# Side-chain requirements of a minibinder against an EAL domain-containing protein

The target is an EAL domain-containing protein from Pseudomonadota.

Target sequence: MAVNLSPRQFSDAHLIDDIDAILKETGMAPAHLQLEVTESAAMDNPVRSFGMLEALRQRGLHVYIDDFGTGYSNLGQLKRMPIDALKIDRSFVSDVLTDSDDAEIVNAIIRLAHALKLRVVAEGVELADQVAFLRQNGCDEIQGYVVAKPLPPDQVAAFFDWRFNF

Starting binder sequence: MKISFDELIELIKEIQEEFKKNYGDDSEVKFRLRFDDDGIKFKVRAREKGSNIWKGALFEVEVE

Co-folded model of the target and the binder:
């Protein structure tokens, strides 16, 4: 058995200072820095994690729960999380046109998120018909899927030019 | 690979400059830090201004 000693957890006391340094030194608007956290990472230390989420949102960062729908869901805790959005797991998005159960799950997640006044993001969208389905059912943000090798910075912009066609 | 937050700041600046070189003011770039049980991972997302579709790229780095 290996001990998981993550060097940086979401509840790390120094994270806020590091985020402040990123915003100051890069000059980016806070809304251009997005933070994603898995449900399990947020729940590792809920008292500190929820405090951290609130502090980051007060700075204007957008905070998302990632991989939603692949683990247990606790509506009471989800309602209390100071977050902005839920991300639909890619496994449901990939099958949305061919698996009626996945289509119903996606619709249920969208309705749940909106009932909690959260936005919904779908990632891993590859097909125009997936985009149409998601838009028709109220999905708020659609992100195309790109699996990239590590890229040096001078190649990143060119990579975006020719990898996606919708 | 593993990098510090100071190194992450420099990486972000380089990417910002490359998008400015390639697209000027015609693109919008967002940076994403993903927190999971294994640490922090860094991603870049971009779109042409006016598009409602974001394109993403994954950098294989861990932030210490």
């Amino acid at each position: 058995m290996a001990v998981n000693l993550s060097p940086r957890q979401f509840s790390d006391a120094h994270l806020i200072d590091d985020i402040d340094a990123i915003l100051k030194e890069t000059g980016m608007a806070p809304a251009h820095l997005q933070l994603e956290v898995t449900e399990s990472a947020a729940m590792d230390n809920p008292v500190r994690s929820f405090g951290m989420l609130e502090a980051l949102r007060q700075r204007g960062l957008h905070v998302y729960i990632d991989d939603f729908g692949t683990g247990y869901s606790n509506l009471g805790q989800l309602k209390r999380m100071p977050i902005d959005a839920l991300k639909i797991d890619r496994s449901f998005v990939s099958d949305v046109l061919t698996d009626s159960d996945d289509a119903e799950i996606v619709n249920a997640i969208i309705r749940l998120a909106h009932a909690l006044k959260l936005r919904v993001v779908a990632e891993g969208v590859e097909l125009a018909d997936q985009v149409a389905f998601l838009r028709q059912n109220g999905c708020d943000e659609i992100q195309g899927y790109v699996v990239a090798k590590p890229l040096p910075p001078d190649q990143v912009a060119a990579f975006f030019d020719w990898r996606f066609n919708f | 690979m593993k990098i510090s937050f100071d190194e992450l700041i420099e990486l972000i600046k380089e990417i910002q400059e490359e998008f400015k070189k390639n697209y000027g003011d015609d693109s919008e770039v967002k940076f994403r830090l993903r927190f999971d049980d294994d640490g922090i991972k860094f991603k870049v997302r971009a779109r042409e201004k006016g598009s409602n579709i974001w394109k993403g790229a994954l950098f294989e780095v861990e932030v210490e």

All structures and effects on binding described here are computed, and none has been tested experimentally.

## The paired strand, the helix and the loops

In the first trial, the K30L/F31M substitution reduces predicted affinity for the target, and the starting design remains the current lead. Both positions lie on the binder's second strand, which pairs with a target strand. Leu30 still lies against target His32 and Gln34, and Met31 keeps both the backbone pairing and the contact with target Met28. However, the binder shifts, and its Ile12 loses target Met28. The lysine's charge or the phenylalanine's rigid ring may help to set the pose.

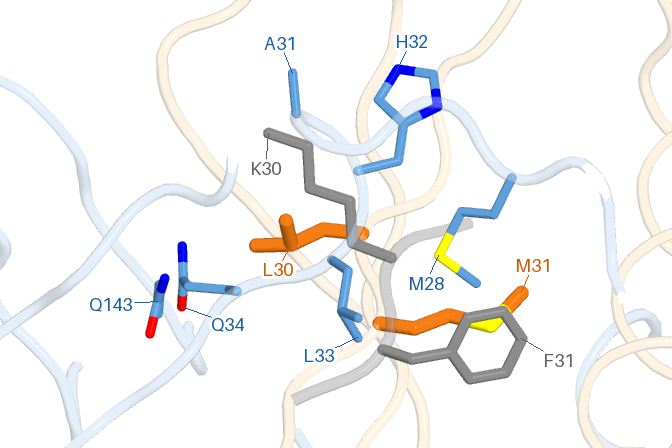
K30L/F31M beside target Met28, His32 and Gln34, with old side chains in gray, new ones in orange and target residues in blue. Here and below, any dashes link polar atoms that lie close in one sampled model; the text follows the consensus of the predictions, so the two can differ.

With L11A/F19Y in the binder, the predicted verdict is worse binding. In the current lead's helix, Leu11 rests on target Pro153, and Phe19 on target Val156, Ala157 and Phe160. The variant cannot be placed reliably, so its contacts are unknown. A shortened side chain and an added hydroxyl could each suit this nonpolar surface poorly.

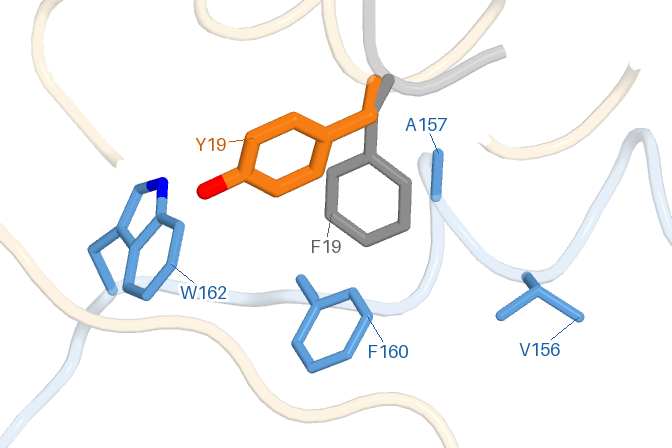
F19Y near target Val156, Ala157 and Phe160.

Carrying D36S/N52E, the modelled complex appears more stable than the current lead, and both edits are carried forward. Binder loop residue Asn52 only grazes target Arg135, whereas Glu52 forms a salt bridge with it. Loop position 36 stays peripheral, near target Thr38 and Ala41, while binder Lys13 gains a salt bridge to target Glu25. The new charge pairs offer a plausible explanation, although neither edit is tested alone.

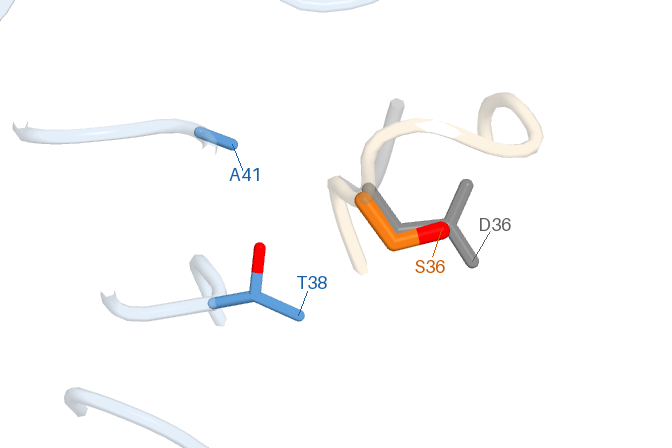
D36S beside target Thr38 and Ala41.

L8V/I9N probably leaves the binder holding the target less tightly, according to the prediction. Helix position 8 makes only glancing contact with target Ile22 in either form. Binder Ile9 covers target Ala21, Ile22 and Glu25; Asn9 gives up Ala21 and hydrogen-bonds to Glu25. That bond may not repay the lost nonpolar packing, and the smaller Val8 may also support the helix less well.

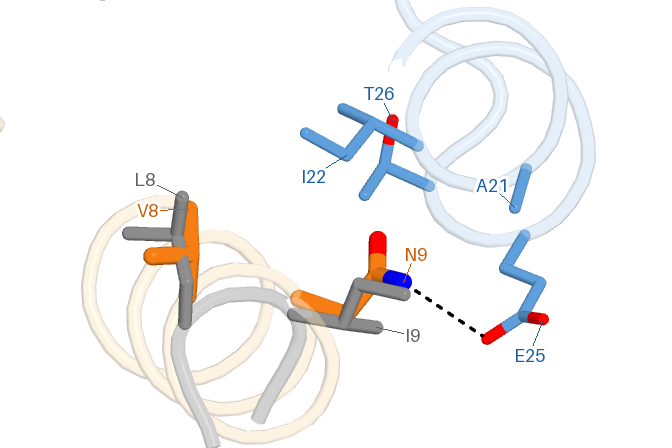
L8V/I9N facing target Ala21, Ile22 and Glu25.

The expectation for R32I/R34K is stronger binding, and the pair joins the current lead. On the second strand, Arg32 forms a salt bridge with target Glu36 and hydrogen bonds with target Gln34 and Gln143, but lies near the positive target Lys87. Ile32 keeps only the packing against Gln34 and Glu36. Binder Lys34 preserves the salt bridges to target Asp66 and Asp67 without approaching Lys87 as Arg34 does, and binder Lys30 gains a salt bridge to target Glu141. Relief of repulsion may therefore outweigh the polar bonds surrendered.

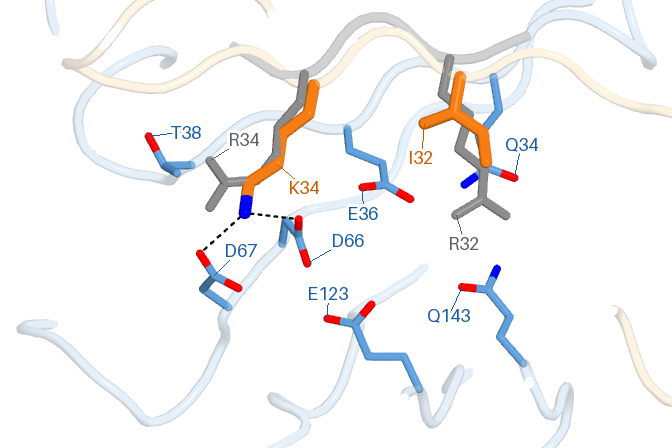
R32I/R34K among target Gln34, Glu36, Asp66 and Asp67.

The K2L/F31K substitution sharply reduces predicted affinity. Position 2, on the binder's first strand, has no lasting contact with the target before or after. Lys31 retains the backbone pairing and still meets target Met28, so the contacts alone do not explain so large a loss. A likely cost is placing a charge where the phenyl ring sits against a methionine.

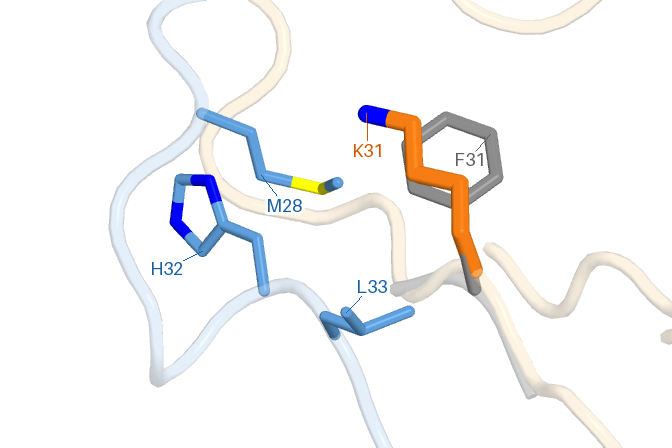
F31K beside target Met28, His32 and Leu33.

For F5V/K30R, the computed verdict is improved binding, and both edits are kept. In the helix, Val5 touches target Asp18 and Ile22 just as Phe5 does. On the second strand, Arg30 keeps the lysine's bonds to target Gln34 and Glu141, leaves target His32 and adds a hydrogen bond to target Tyr64. Its broad guanidinium group seems suited to engaging several polar partners, although Val5 or new packing by binder Tyr23 on target Phe160 and Trp162 could also contribute.

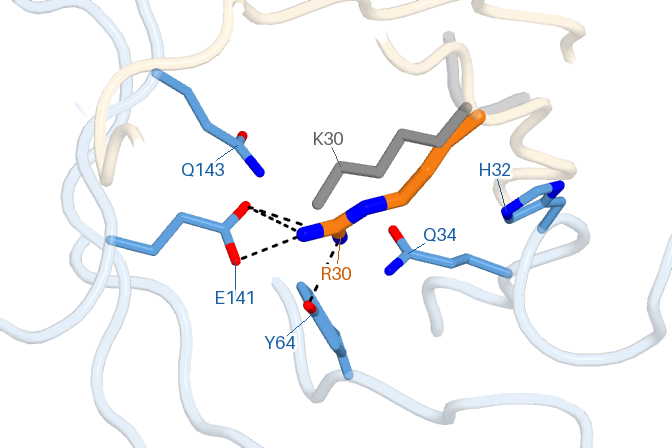
K30R among target Gln34, Tyr64 and Glu141.

## Nonpolar packing around target Ile22, Met28 and Leu35

With I9Y/G39N, the complex is predicted to be less stable than the current lead. Tyr9 keeps the isoleucine's contacts with target Ile22 and Glu25 but loses Ala21, and nearby binder Val5 comes away from target Asp18 and Ile22. Loop position 39 remains marginal, brushing target Pro7 instead of Leu5 and Gln9. The tyrosine may fit poorly between the helices, though losing a flexible glycine could also strain the loop.

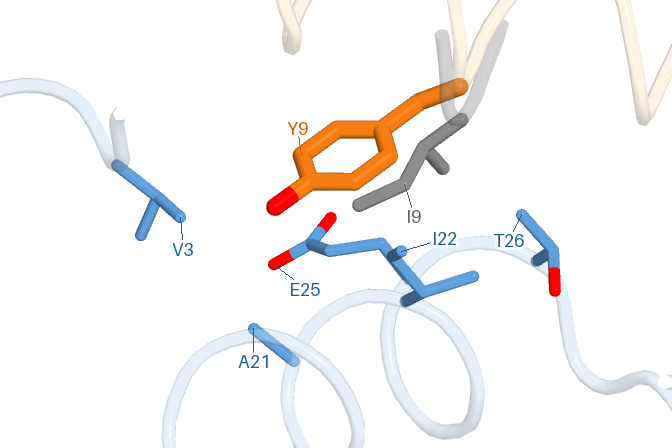
I9Y facing target Ala21, Ile22 and Glu25.

F19M/F31S probably loosens the binder's modelled hold on the target. In the helix, Met19 fails to maintain the contact that Phe19 makes with target Phe160, and binder Tyr23 loses target Phe160 and Trp162. Ser31 preserves the strand pairing and still touches target Met28, but offers little nonpolar surface. Removing either aromatic ring could account for the decline.

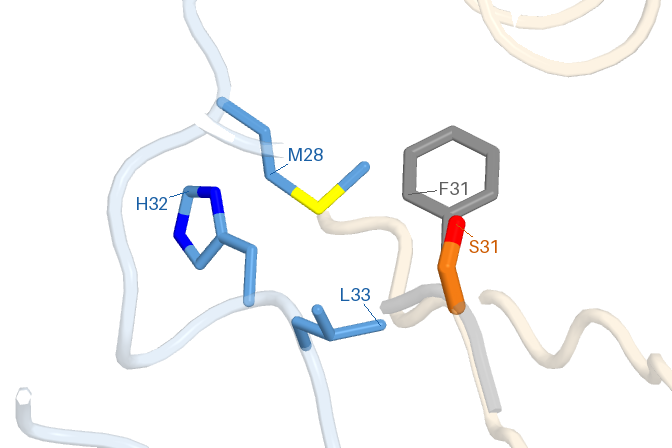
F31S beside target Met28, His32 and Leu33.

L33W/W54K is expected to weaken binding greatly. Binder Leu33, on the second strand, fits against target Leu35, while Trp33 also reaches target Leu15 and Ile22. On the fourth strand, Lys54 keeps the tryptophan's backbone bonds to target Ile142 and Gly144 and adds a salt bridge to target Glu141. Despite these additions, the binder moves, and its helix loses contacts with target Pro153 and Val156. An oversized residue at 33 may wedge the partners out of alignment, though the missing ring at 54 may matter too.

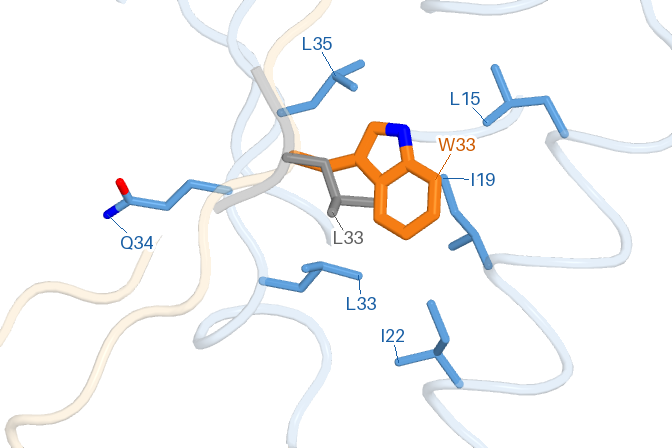
L33W among target Leu15, Ile22 and Leu35.

The F31K/L33T substitution severely reduces computed affinity. The current lead presents Phe31 to target Met28 and Leu33 to target Leu35, from the same face of its second strand. No dependable arrangement emerges for the variant. A charge next to a small polar side chain presumably leaves that face poorly suited to burial.

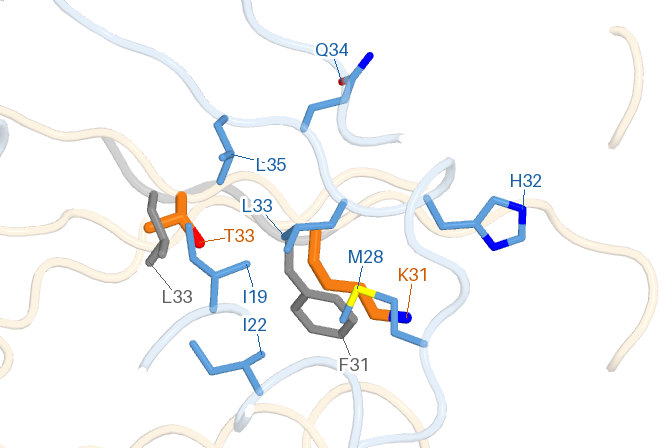
F31K/L33T near target Ile22, Met28 and Leu35.

The predicted verdict on I9F/L33N is much worse binding. These edits replace binder Ile9, which lies on the target helix around Ile22, and binder Leu33, which meets target Leu35. The pose is again too uncertain for new contacts to be assigned. Since variants with tryptophan, threonine and asparagine at 33 all fare badly, the site may need both leucine's size and its hydrophobicity, although each variant carries a second edit.

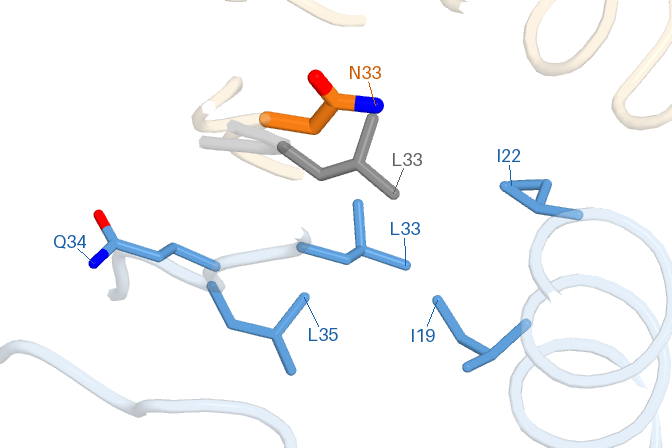
L33N, laid onto the earlier design's pose, near target Ile19, Ile22 and Leu35.

## The target's C-terminal aromatic patch

Carrying F31H/K55W, the modelled complex appears less stable than the current lead. On the fourth strand, Lys55 lies along target Gly144, Trp162 and Phe166, whereas Trp55 merely skims target Tyr145. A slender, flexible chain may fit there better than a rigid ring. Binder His31 keeps the backbone pairing and the contact with target Met28, but is more polar than phenylalanine and may share the cost.

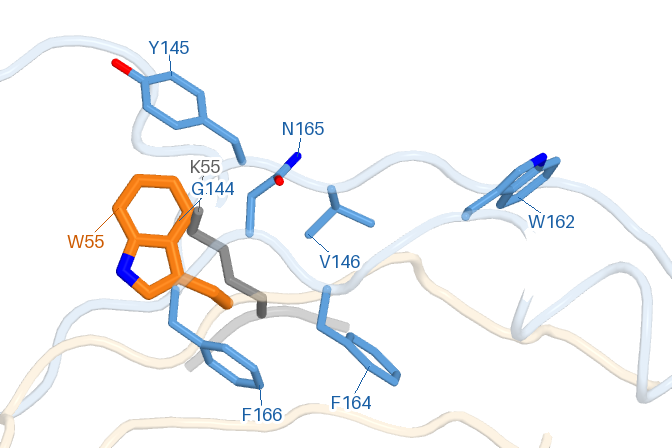
K55W near target Gly144, Tyr145, Trp162 and Phe166.

By prediction, K13R/Y23A probably leaves the target less tightly bound. In the helix, Arg13 trades the lysine's contact with target Thr26 for a salt bridge and a hydrogen bond to target Glu25. Binder Tyr23 nestles against target Phe160, Trp162 and Arg163 and hydrogen-bonds to the Phe160 backbone, while Ala23 scarcely reaches Arg163. The lost aromatic packing seems to outweigh any benefit from the new charge pair.

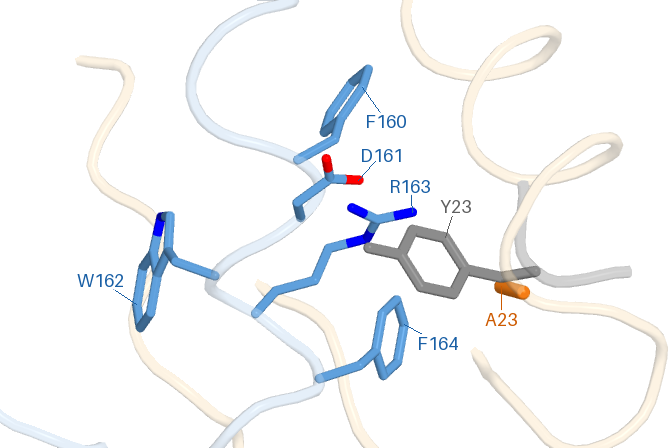
Y23A beside target Phe160, Trp162 and Arg163.

The expectation for D26G/A46I is essentially unchanged binding, and the edits are not adopted. Gly26 removes a binder loop's salt bridge to target Arg163. On the third strand, Ala46 touches target Phe159 and Trp162, whereas Ile46 touches Phe159 and Phe160. Either both positions are tolerant, or a gain at one offsets a loss at the other.

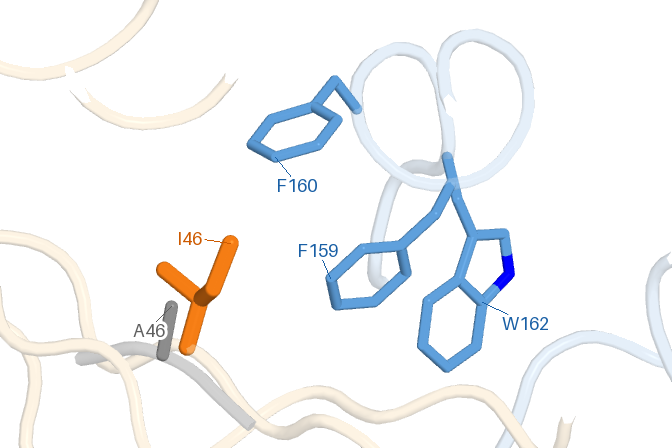
A46I against target Phe159, Phe160 and Trp162.

## The binder helix and the polar face of the sheet

The L8D/K34R substitution greatly reduces predicted affinity. On the second strand, Arg34 makes the same salt bridges to target Asp66 and Asp67 as Lys34. Helix position 8 hardly engages the target, brushing its Ile22 before and its Val3 after. Nevertheless, the pose changes, and binder Arg30 loses its hydrogen bond to target Gln34. Because earlier leads accommodate Arg34, suspicion falls on Asp8, whose charge may disturb the binder's own packing.

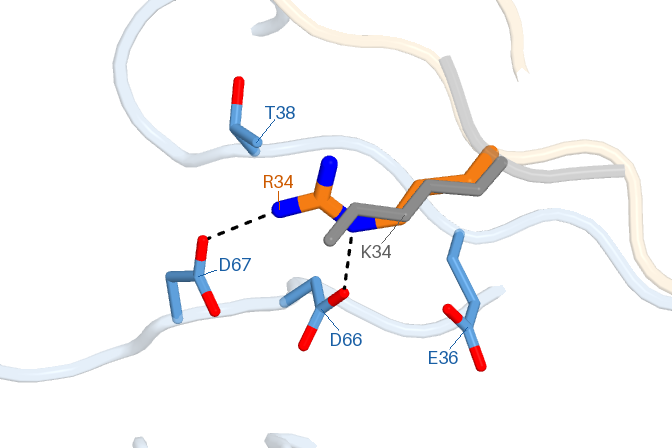
K34R beside target Glu36, Asp66 and Asp67.

For I15P/S36V, the computed verdict is far poorer binding. Binder Ile15 contacts target Val156, and Pro15 adds target Ala157 and Phe160. Loop position 36 goes from no stable contact to a light touch on target Ser6. These contacts do not explain the decline. Proline lacks the backbone amide hydrogen that a helix relies on and may distort it, consistent with binder Glu18 losing target Phe160.

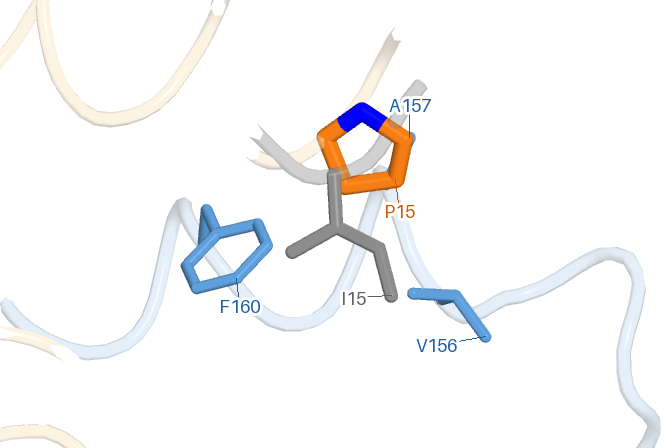
I15P facing target Val156, Ala157 and Phe160.

With V5H/Y23Q, the predicted complex appears less stable than the current lead. Near the start of the helix, His5 retains the valine's contacts with target Asp18 and Ile22. At the other end, Gln23 rests on target Phe164, abandoning the tyrosine's hydrogen bond and its packing on target Phe160, Trp162 and Arg163. Together with the alanine variant, this suggests that position 23 benefits from an aromatic ring.

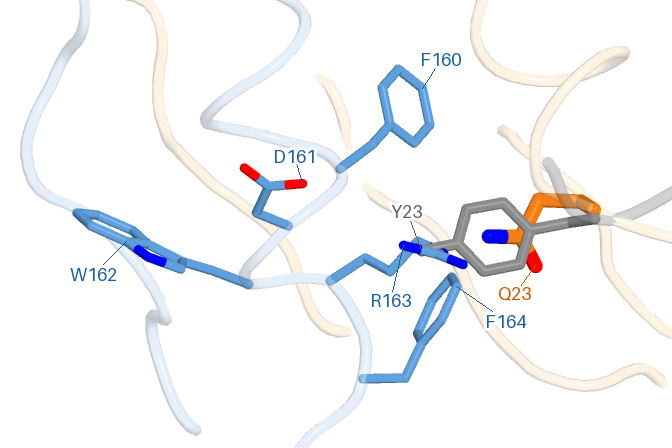
Y23Q near target Phe160, Trp162, Arg163 and Phe164.

R30F/D37S probably makes the modelled binding less tight. Phe30 lies against target Ala31, His32 and Gln34, but cannot reproduce the arginine's hydrogen bonds to target Gln34 and Tyr64 or its salt bridge to target Glu141. In the loop, Asp37 has no steady partner and Ser37 only grazes target Thr38 and Ala41. As with Leu30 earlier, a nonpolar residue seems a poor match for this polar site.

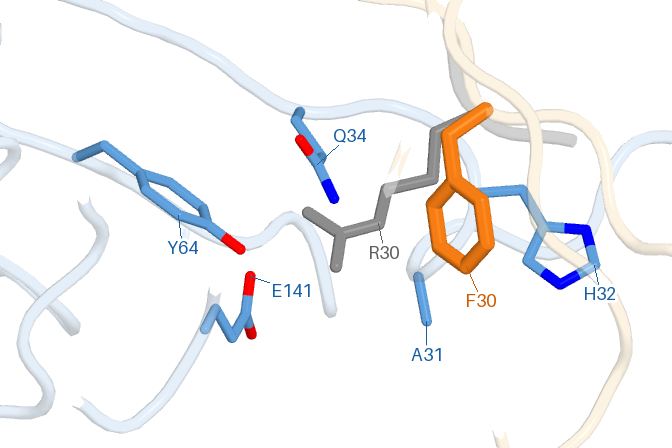
R30F among target His32, Gln34, Tyr64 and Glu141.

## The interface as a whole

The best design carries F5V/K30R/R32I/R34K/D36S/N52E. It is predicted to bind far better than the starting design, and its interface is modelled with confidence.

Final binder sequence: MKISVDELIELIKEIQEEFKKNYGDDSEVRFILKFSDDGIKFKVRAREKGSEIWKGALFEVEVE

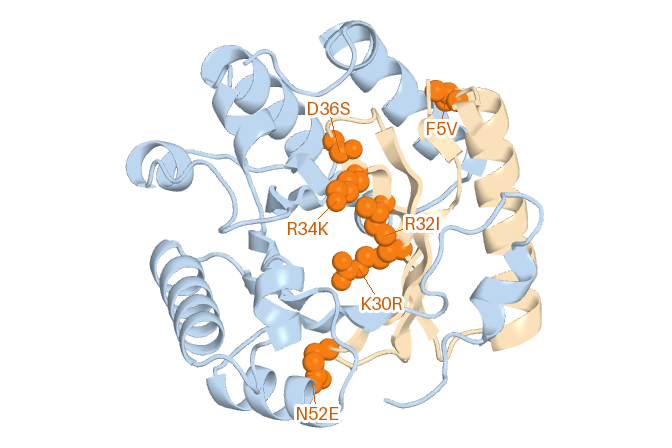
The whole final complex, with the target in pale blue, the binder in pale orange and side chains that differ from the start as orange spheres.

The predictions favor a binder that pairs its second strand with target residues His32 to Glu36 and its fourth with the target segment around Gly144. Because the edits come in pairs, individual side-chain preferences remain inferences. One face of the second strand appears to need well-fitted hydrophobic residues, with Phe31 against target Met28 and Leu33 against target Leu35. The other face does best with Arg30 toward target Glu141, Lys34 toward target Asp66 and Asp67, and an uncharged Ile32 that avoids repelling target Lys87. An acidic residue at binder position 52 complements target Arg135.

Along the binder helix, the predictions favor aliphatic Leu8, Ile9 and Ile15, with aromatic Phe19 and Tyr23 at the patch around target Phe160. Binder Lys55 suits the neighbouring target Trp162 and Phe166. The changes to avoid are polar or charged residues at binder positions 8, 31 and 33, bulky rings at 9, 33 and 55, nonpolar residues at 30, and proline within the helix, even where they bring additional contacts.